The target is acyl-CoA-binding protein from Cymbomonas tetramitiformis: MTSIQEEFDKACQDAKKLPSSLPNEDRLYFYSHFKQATEGDISAPRPGMLDFTGKAKWDAWNQLKGMDKNDAMTKYLEKFRPMKDSCTE

The starting binder is a nanobody, numbered sequentially along its chain: EVQLVESGGGLVQAGGSLRLSCAASGSIAGIDLVGWYRQAPGKQRVVVASITSGGIRMYSNSVKGRFTISRDNAKNTVYLQMNSLKPEDTAVYYCWLSDLRSDDYWGQGTQVTVSS

Co-folded model of the target and the binder:
Amino acid sequence: MTSIQEEFDKACQDAKKLPSSLPNEDRLYFYSHFKQATEGDISAPRPGMLDFTGKAKWDAWNQLKGMDKNDAMTKYLEKFRPMKDSCTE
Amino acid sequence: EVQLVESGGGLVQAGGSLRLSCAASGSIAGIDLVGWYRQAPGKQRVVVASITSGGIRMYSNSVKGRFTISRDNAKNTVYLQMNSLKPEDTAVYYCWLSDLRSDDYWGQGTQVTVSS
């Protein structure tokens, strides 16, 4: 049985292969939980109004403030596992 | 991994013009937001101009009317035409690409110095 860390690392690599049609909400879910799992709470300032994508990423990560790194890893995996078959061949 | 290379910076007198270019090593056509940040000495890095994948251009109030951003998706290049330059425009200018899936991509920066 692989460790949760090993499964997480593999899932992060596989998630890069998810199709371009992936909704923005799902993209941000993976981004934010990855950042929380690997770096913990966000510490950078919120980007300005001209950086829409940076603001969206900041907000998604900030909502996870206080979440344990292992919990973030688990939530990432729970989101990814049902999508594994959607990875590009 | 996308690499970004800026060019076109330099020294110019106030009132002058410069055109910055940013060549990307990969396709920029599907990138949600691309643009230019700048960082003046002792200050935080701030967005001065951005352009969406759909072609909507946005500018900070400090550069609106003087700077024009454009993107050439066929050449994977982003441009910043800077006119009517002022000493307060002096900064390192960074090309950047932003997508919801990942951390941003940044160039190494190009120095723009506007003398009075």
């Amino acid at each position: 049985m692989t460790s949760i860390q090993e499964e997480f690392d593999k899932a992060c690599q596989d998630a890069k292969k998810l199709p371009s049609s992936l909704p923005n909400e799902d993209r941000l879910y993976f981004y934010s939980h990855f950042k929380q799992a690997t770096e913990g709470d966000i510490s950078a300032p919120r980007p300005g109004m001209l950086d829409f994508t940076g603001k969206a990423k900041w907000d998604a990560w900030n909502q996870l403030k206080g979440m344990d790194k292992n919990d973030a890893m688990t939530k990432y995996l729970e989101k990814f596992r049902p999508m594994k078959d959607s990875c590009t061949e | 991994e996308v690499q970004l290379v800026e060019s076109g910076g330099g020294l110019v007198q106030a009132g002058g013009s410069l055109r910055l270019s940013c060549a990307a090593s990969g396709s920029i056509a599907g990138i949600d937001l691309v643009g230019w940040y700048r960082q003046a000495p002792g200050k935080q890095r701030v967005v001065v101009a951005s352009i969406t994948s759909g072609g909507i251009r946005m500018y900070s109030n400090s550069v609106k009317g003087r700077f024009t951003i454009s993107r050439d998706n066929a050449k994977n290049t982003v441009y910043l035409q800077m006119n009517s330059l002022k000493p307060e425009d002096t900064a390192v200018y960074y090309c950047w690409l932003s997508d919801l899936r990942s951390d941003d991509y940044w160039g190494q920066g190009t120095q723009v110095t506007v003398s009075s």

All structures and binding effects described here are predicted by computation, not measured in a laboratory.

Step 1. Is leucine in place of Ser98, in the binder's CDR3 loop, a good or bad idea for binding?

Result: A bad idea; predicted binding drops far below the baseline, here the starting design. Ser98 hydrogen-bonds to target Thr53, which a leucine side chain cannot do. The variant has no reliable modelled position, so the lost hydroxyl and added bulk are only likely causes.

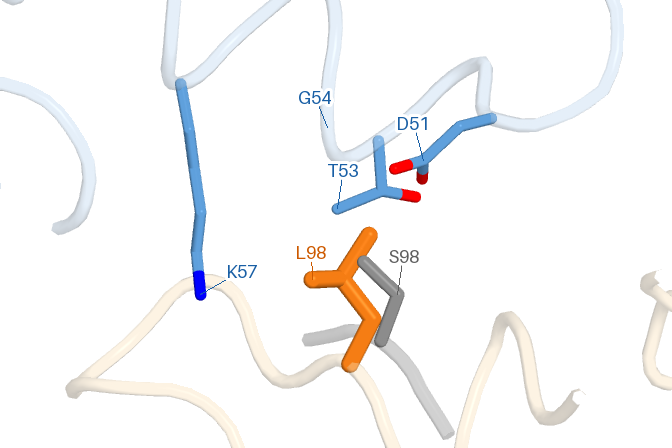
Leucine (orange) in place of Ser98 (gray), with target Asp51, Thr53 and Lys57 (blue). In every panel, a dashed line is a polar contact in that particular model; the text counts only contacts that most of the models share.

Step 2. Does tyrosine in place of Ser98 make the nanobody bind better?

Result: No, it is predicted to bind far worse, and its placement is uncertain. Tyrosine has a hydroxyl, but its ring probably holds it too far out to reproduce serine's bond to target Thr53.

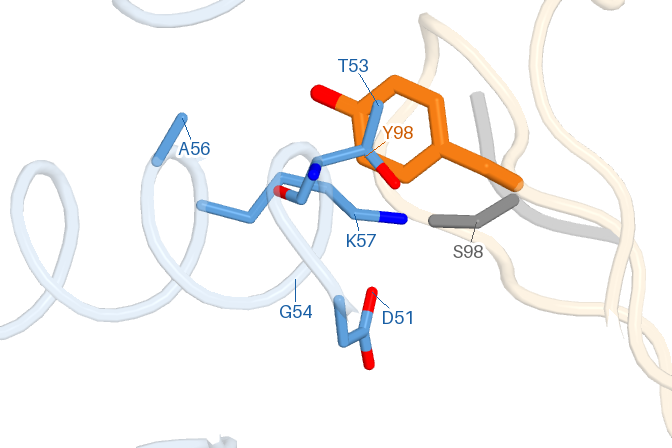
Tyrosine in place of Ser98, overlaid on the baseline pose, with target Asp51, Thr53 and Lys57.

Step 3. Does tyrosine in place of Asp103, in CDR3, gain or lose affinity?

Result: It loses a great deal of predicted affinity. Asp103 hydrogen-bonds to target Tyr31 and lies against target Lys35, forming a salt bridge. No dependable complex emerges with tyrosine, plausibly because a neutral ring cannot replace that charge pairing.

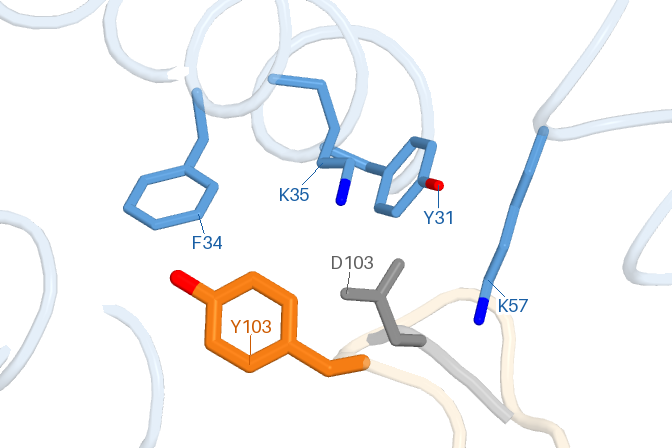
Tyrosine in place of Asp103, with target Tyr31, Phe34 and Lys35.

Step 4. Evaluate phenylalanine in place of Ser50, in CDR2: better binder, worse or equivalent?

Result: A far worse binder, by prediction. Ser50 hydrogen-bonds to the backbone of Leu50 in a target loop. A large ring may not fit there, though the variant's pose is too uncertain to confirm this.

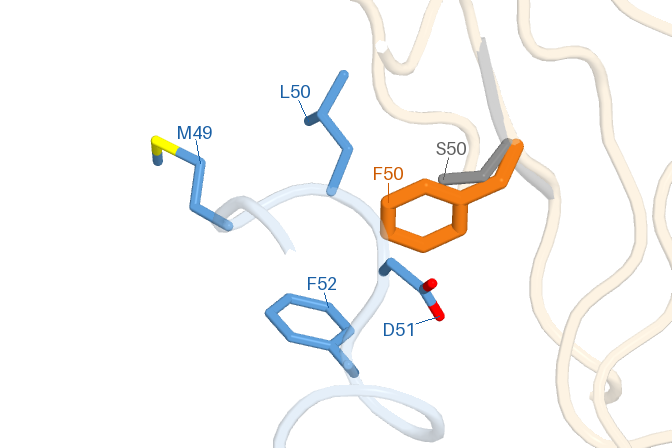
Phenylalanine in place of Ser50, overlaid on the baseline pose, with target Met49 through Phe52.

Step 5. Would tyrosine in place of Asp99, in CDR3, be preferred over the baseline?

Result: No, the baseline is expected to bind better. The backbone hydrogen bond to target Lys57 survives, and binder Arg101 gains one to the backbone of target Ala15, so the contacts do not explain the decline.

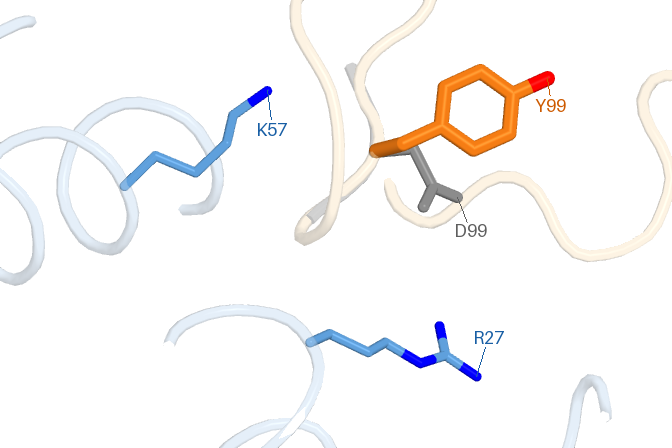
Tyrosine in place of Asp99, with target Arg27 and Lys57.

Step 6. Can tryptophan go in place of Leu100, in CDR3, without losing binding?

Result: No, predicted binding drops. Leucine rests against target Asn24, Arg27, Leu28 and Thr53. Tryptophan keeps these, reaches target Phe52 and Ala56 and hydrogen-bonds to Asn24, while binder Ser98 gains a bond to target Lys57. These added contacts leave the loss unexplained.

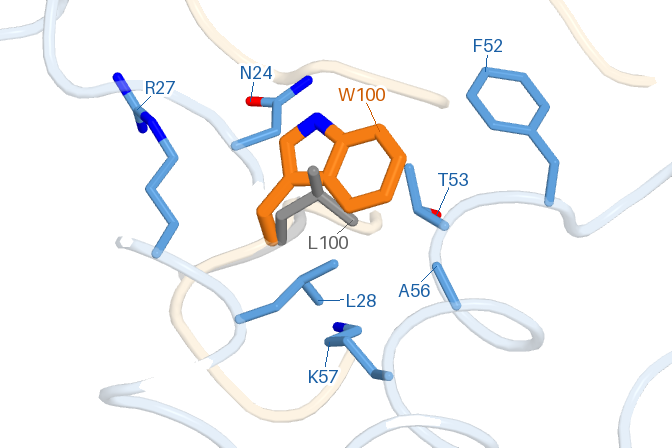
Tryptophan in place of Leu100, with target Asn24, Arg27, Leu28 and Phe52.

Step 7. Leucine in place of Asp103: good idea or bad?

Result: Bad; computed binding falls sharply, and the binder cannot be placed with confidence. Leucine resembles aspartate in shape but cannot bond to target Tyr31 or Lys35, suggesting that shape alone is insufficient.

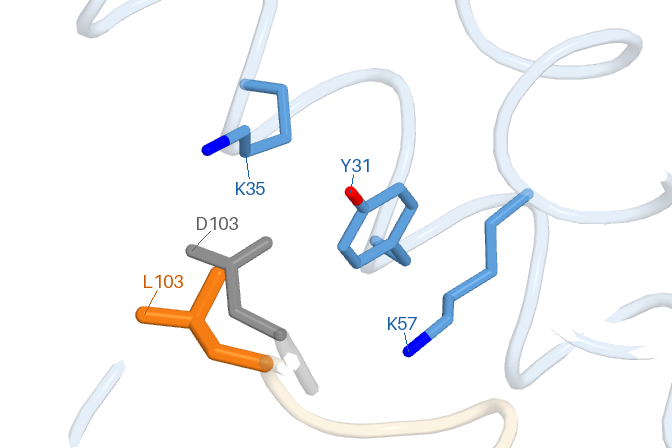
Leucine in place of Asp103, with target Tyr31, Lys35 and Lys57.

Step 8. Does threonine in place of Leu100 improve binding?

Result: No, predicted binding stays about the same, and the baseline stands. Threonine keeps only the packing against target Leu28 but hydrogen-bonds to target Asn24. Binder Asp99 gains a salt bridge to target Arg27, while binder Arg101 loses its bond to the backbone of target Leu18. The polar gains may offset the losses.

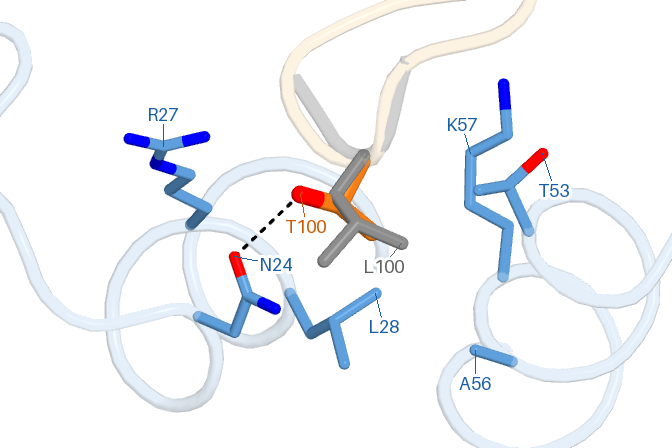
Threonine in place of Leu100, with target Asn24, Arg27 and Leu28.

Step 9. Is affinity gained or lost with lysine in place of Ser98?

Result: Much predicted affinity is lost. Lysine trades the hydrogen bond to target Thr53 for packing there and against target Asp51, with which it forms a salt bridge. Binder Leu100, Arg101 and Asp103 lose contacts with target Thr53, Leu18 and Tyr31, respectively. As with leucine and tyrosine, the side chain seems too large.

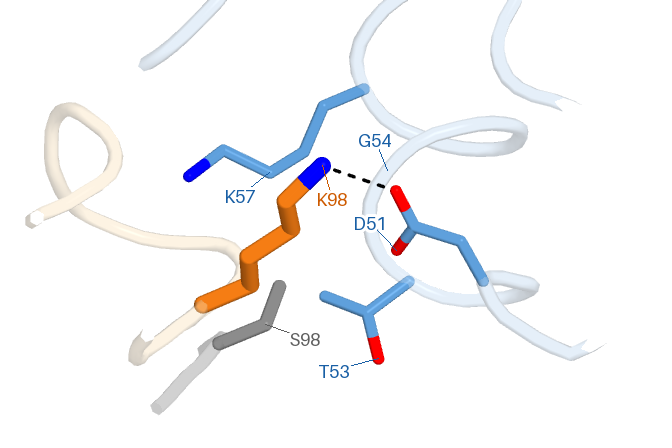
Lysine in place of Ser98, with target Asp51, Thr53 and Lys57.

Step 10. Is the binder better, worse or equivalent with isoleucine in place of Leu100?

Result: Worse, as modelled. Isoleucine still meets target Asn24, Arg27 and Leu28 but misses Thr53. Binder Tyr37 gains packing against target Asp51, yet Arg101 loses its bond to target Leu18, and Asp103 its packing against target Lys35. Unlike threonine, isoleucine brings no new polar bond that might compensate.

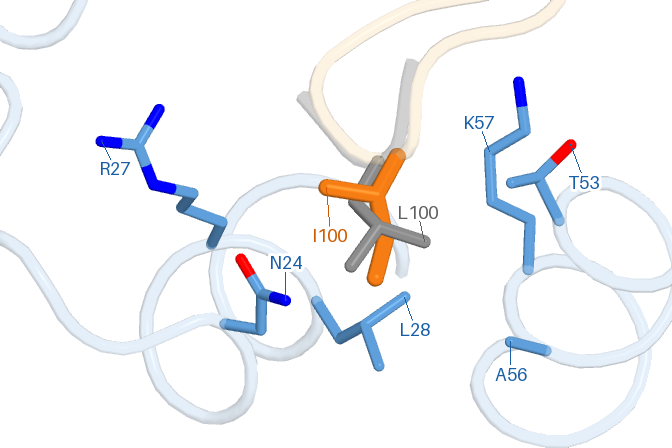
Isoleucine in place of Leu100, with target Asn24, Arg27, Leu28 and Thr53.

Step 11. Would tryptophan in place of Asp103 be preferred for engaging the target?

Result: No, predictions favor the baseline by a wide margin. No trustworthy pose is found, and removing the carboxylate that pairs with target Tyr31 and Lys35 is again the likely cause.

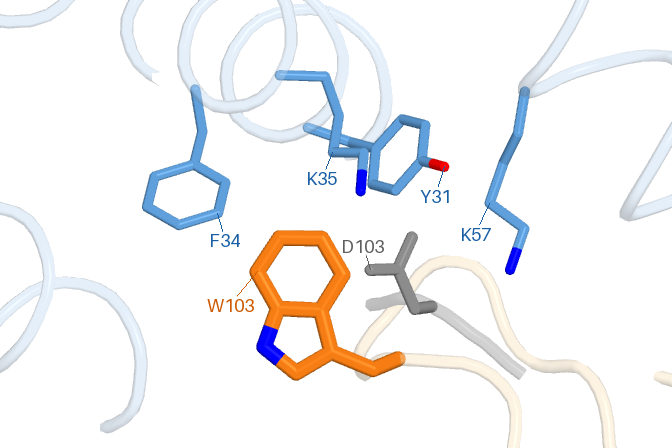
Tryptophan in place of Asp103, overlaid on the baseline pose, with target Tyr31, Phe34 and Lys35.

Step 12. Can tyrosine be used in place of Arg101, in CDR3, without sacrificing binding?

Result: Yes, binding is expected to hold steady, though the mutation is not kept. Both residues lie against target Arg27. Tyrosine gives up hydrogen bonds to the backbone of target Leu18 and Pro19 but removes a positive charge near Arg27, and these effects may cancel.

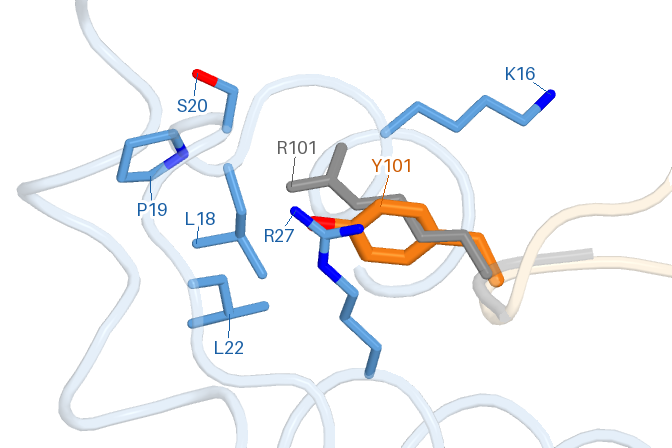
Tyrosine in place of Arg101, with target Leu18, Pro19 and Arg27.

Step 13. Is leucine in place of Asp32, in CDR1, a good or bad idea?

Result: A good idea; predicted affinity rises, and this variant becomes the baseline. Aspartate only grazes target Arg27 and Thr53, whereas leucine settles against Thr53. A nonpolar contact probably serves better than a charge with no close partner.

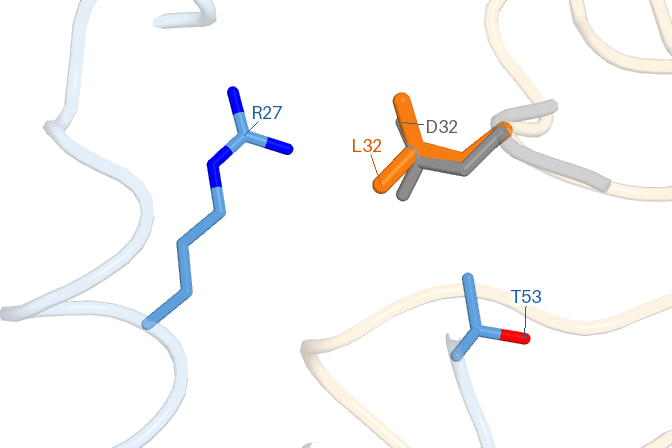
Leucine in place of Asp32, with target Arg27 and Thr53.

Step 14. Does methionine in place of Arg101 strengthen binding?

Result: Yes, computed binding goes up, and Met101 joins Leu32 in the baseline. Arginine's bonds to the target backbone disappear, but methionine nestles among target Ala15, Leu22, Arg27 and Phe30. Like tyrosine, it removes the like charge beside Arg27, and its additional hydrophobic packing may be what makes the difference.

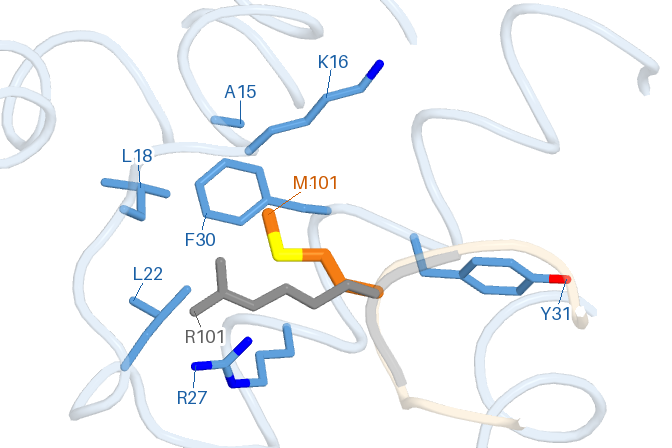
Methionine in place of Arg101, with target Ala15, Leu22, Arg27 and Phe30.

Step 15. Does valine in place of Leu33, in CDR1, gain or lose affinity?

Result: It gains predicted affinity and is carried forward. Leucine contacts target Asp51, Phe52 and Thr53, while valine merely brushes Thr53. Binder Val47 gains packing against Asp51, but binder Ser50 loses its bond to target Leu50, and binder Thr52 its contact with target Phe52. A smaller residue may let this target loop sit differently, although the contacts do not clearly explain the gain.

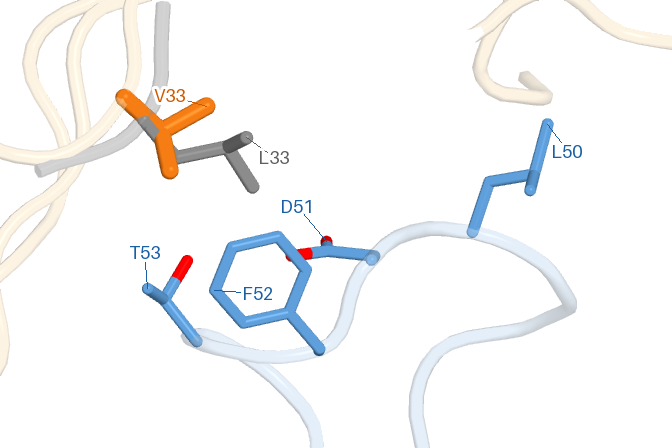
Valine in place of Leu33, with target Leu50 through Thr53.

Step 16. Evaluate arginine in place of Leu100: better, worse or equivalent?

Result: A far worse binder, by prediction. Arginine retains contact with target Asn24 and Leu28 but loses Arg27 and Thr53. Its positive charge may be unwelcome so near target Arg27.

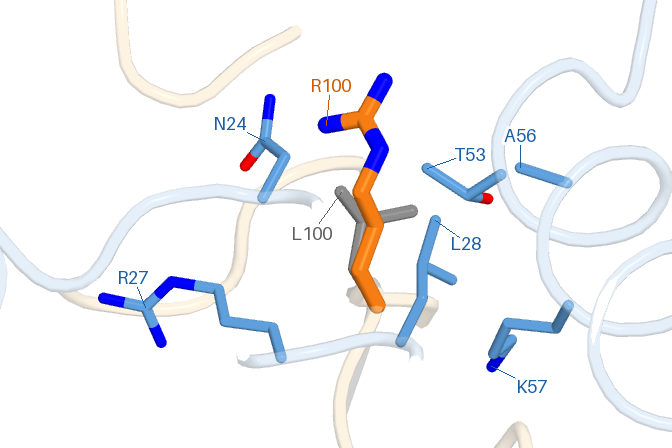
Arginine in place of Leu100, with target Asn24, Arg27, Leu28 and Thr53.

Step 17. Would glycine in place of Tyr59, in CDR2, be preferred over the baseline?

Result: No; neither is predicted to bind better, so Tyr59 stays. Both residues make only glancing contact with target Leu50, suggesting that this side chain adds little to the interface.

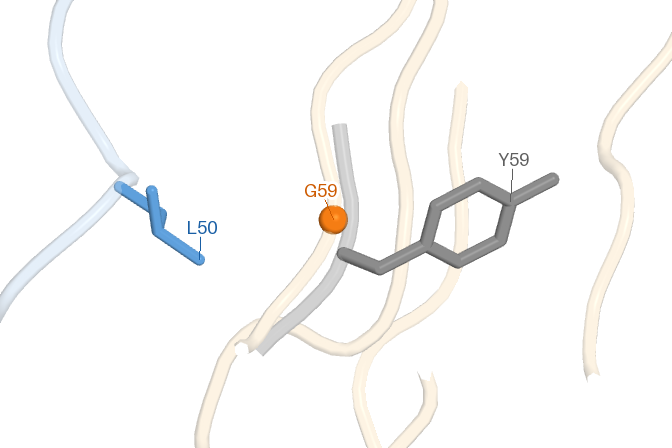
Glycine in place of Tyr59, with target Leu50.

Step 18. Can glutamine stand in place of Asp103 without weakening binding?

Result: No, binding is expected to drop. Glutamine only skims target Tyr31 and Lys57, losing the hydrogen bond to Tyr31 and the salt bridge to target Lys35. Polarity without negative charge appears insufficient.

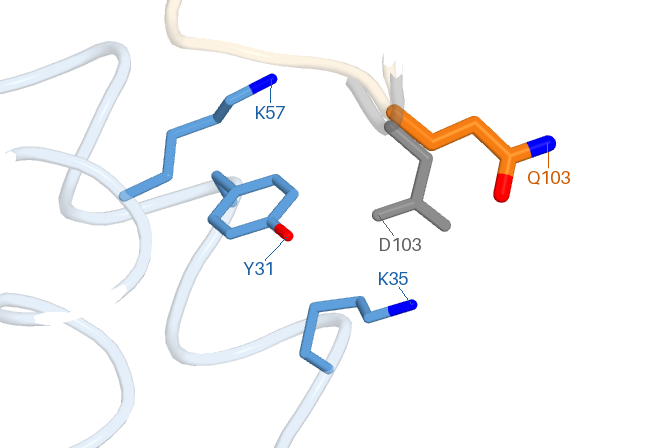
Glutamine in place of Asp103, with target Tyr31, Lys35 and Lys57.

The best design carries leucine in place of Asp32, valine in place of Leu33 and methionine in place of Arg101. Its interface is modelled with confidence, and it is predicted to bind far better than the starting design: EVQLVESGGGLVQAGGSLRLSCAASGSIAGILVVGWYRQAPGKQRVVVASITSGGIRMYSNSVKGRFTISRDNAKNTVYLQMNSLKPEDTAVYYCWLSDLMSDDYWGQGTQVTVSS

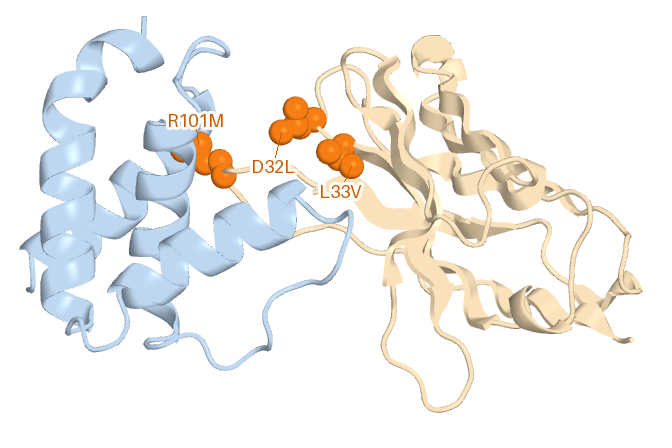
The final complex, with the target pale blue, the binder pale orange and its Leu32, Val33 and Met101 side chains as orange spheres.

Against this target, the predictions favor a CDR3 that combines polar anchors with well-fitted nonpolar side chains. They favor a small serine at 98 for target Thr53, aspartate at 103 for target Tyr31 and Lys35, and methionine at 101 for the patch around target Ala15, Leu22 and Phe30. Leucine suits position 100, with threonine about equal. Target Lys57 is held by binder Asp104 and the backbones of Asp99 and Ser102.

Outside CDR3, the predictions favor nonpolar leucine at 32 and the smaller valine at 33. Binder Tyr37, Val47 and Met58, together with Trp96 of CDR3, cradle the target's Leu50 to Phe52 stretch. The changes to avoid are bulk at 98 or 50, loss of the charge at 103, tyrosine at 99, and tryptophan, isoleucine or especially arginine at 100.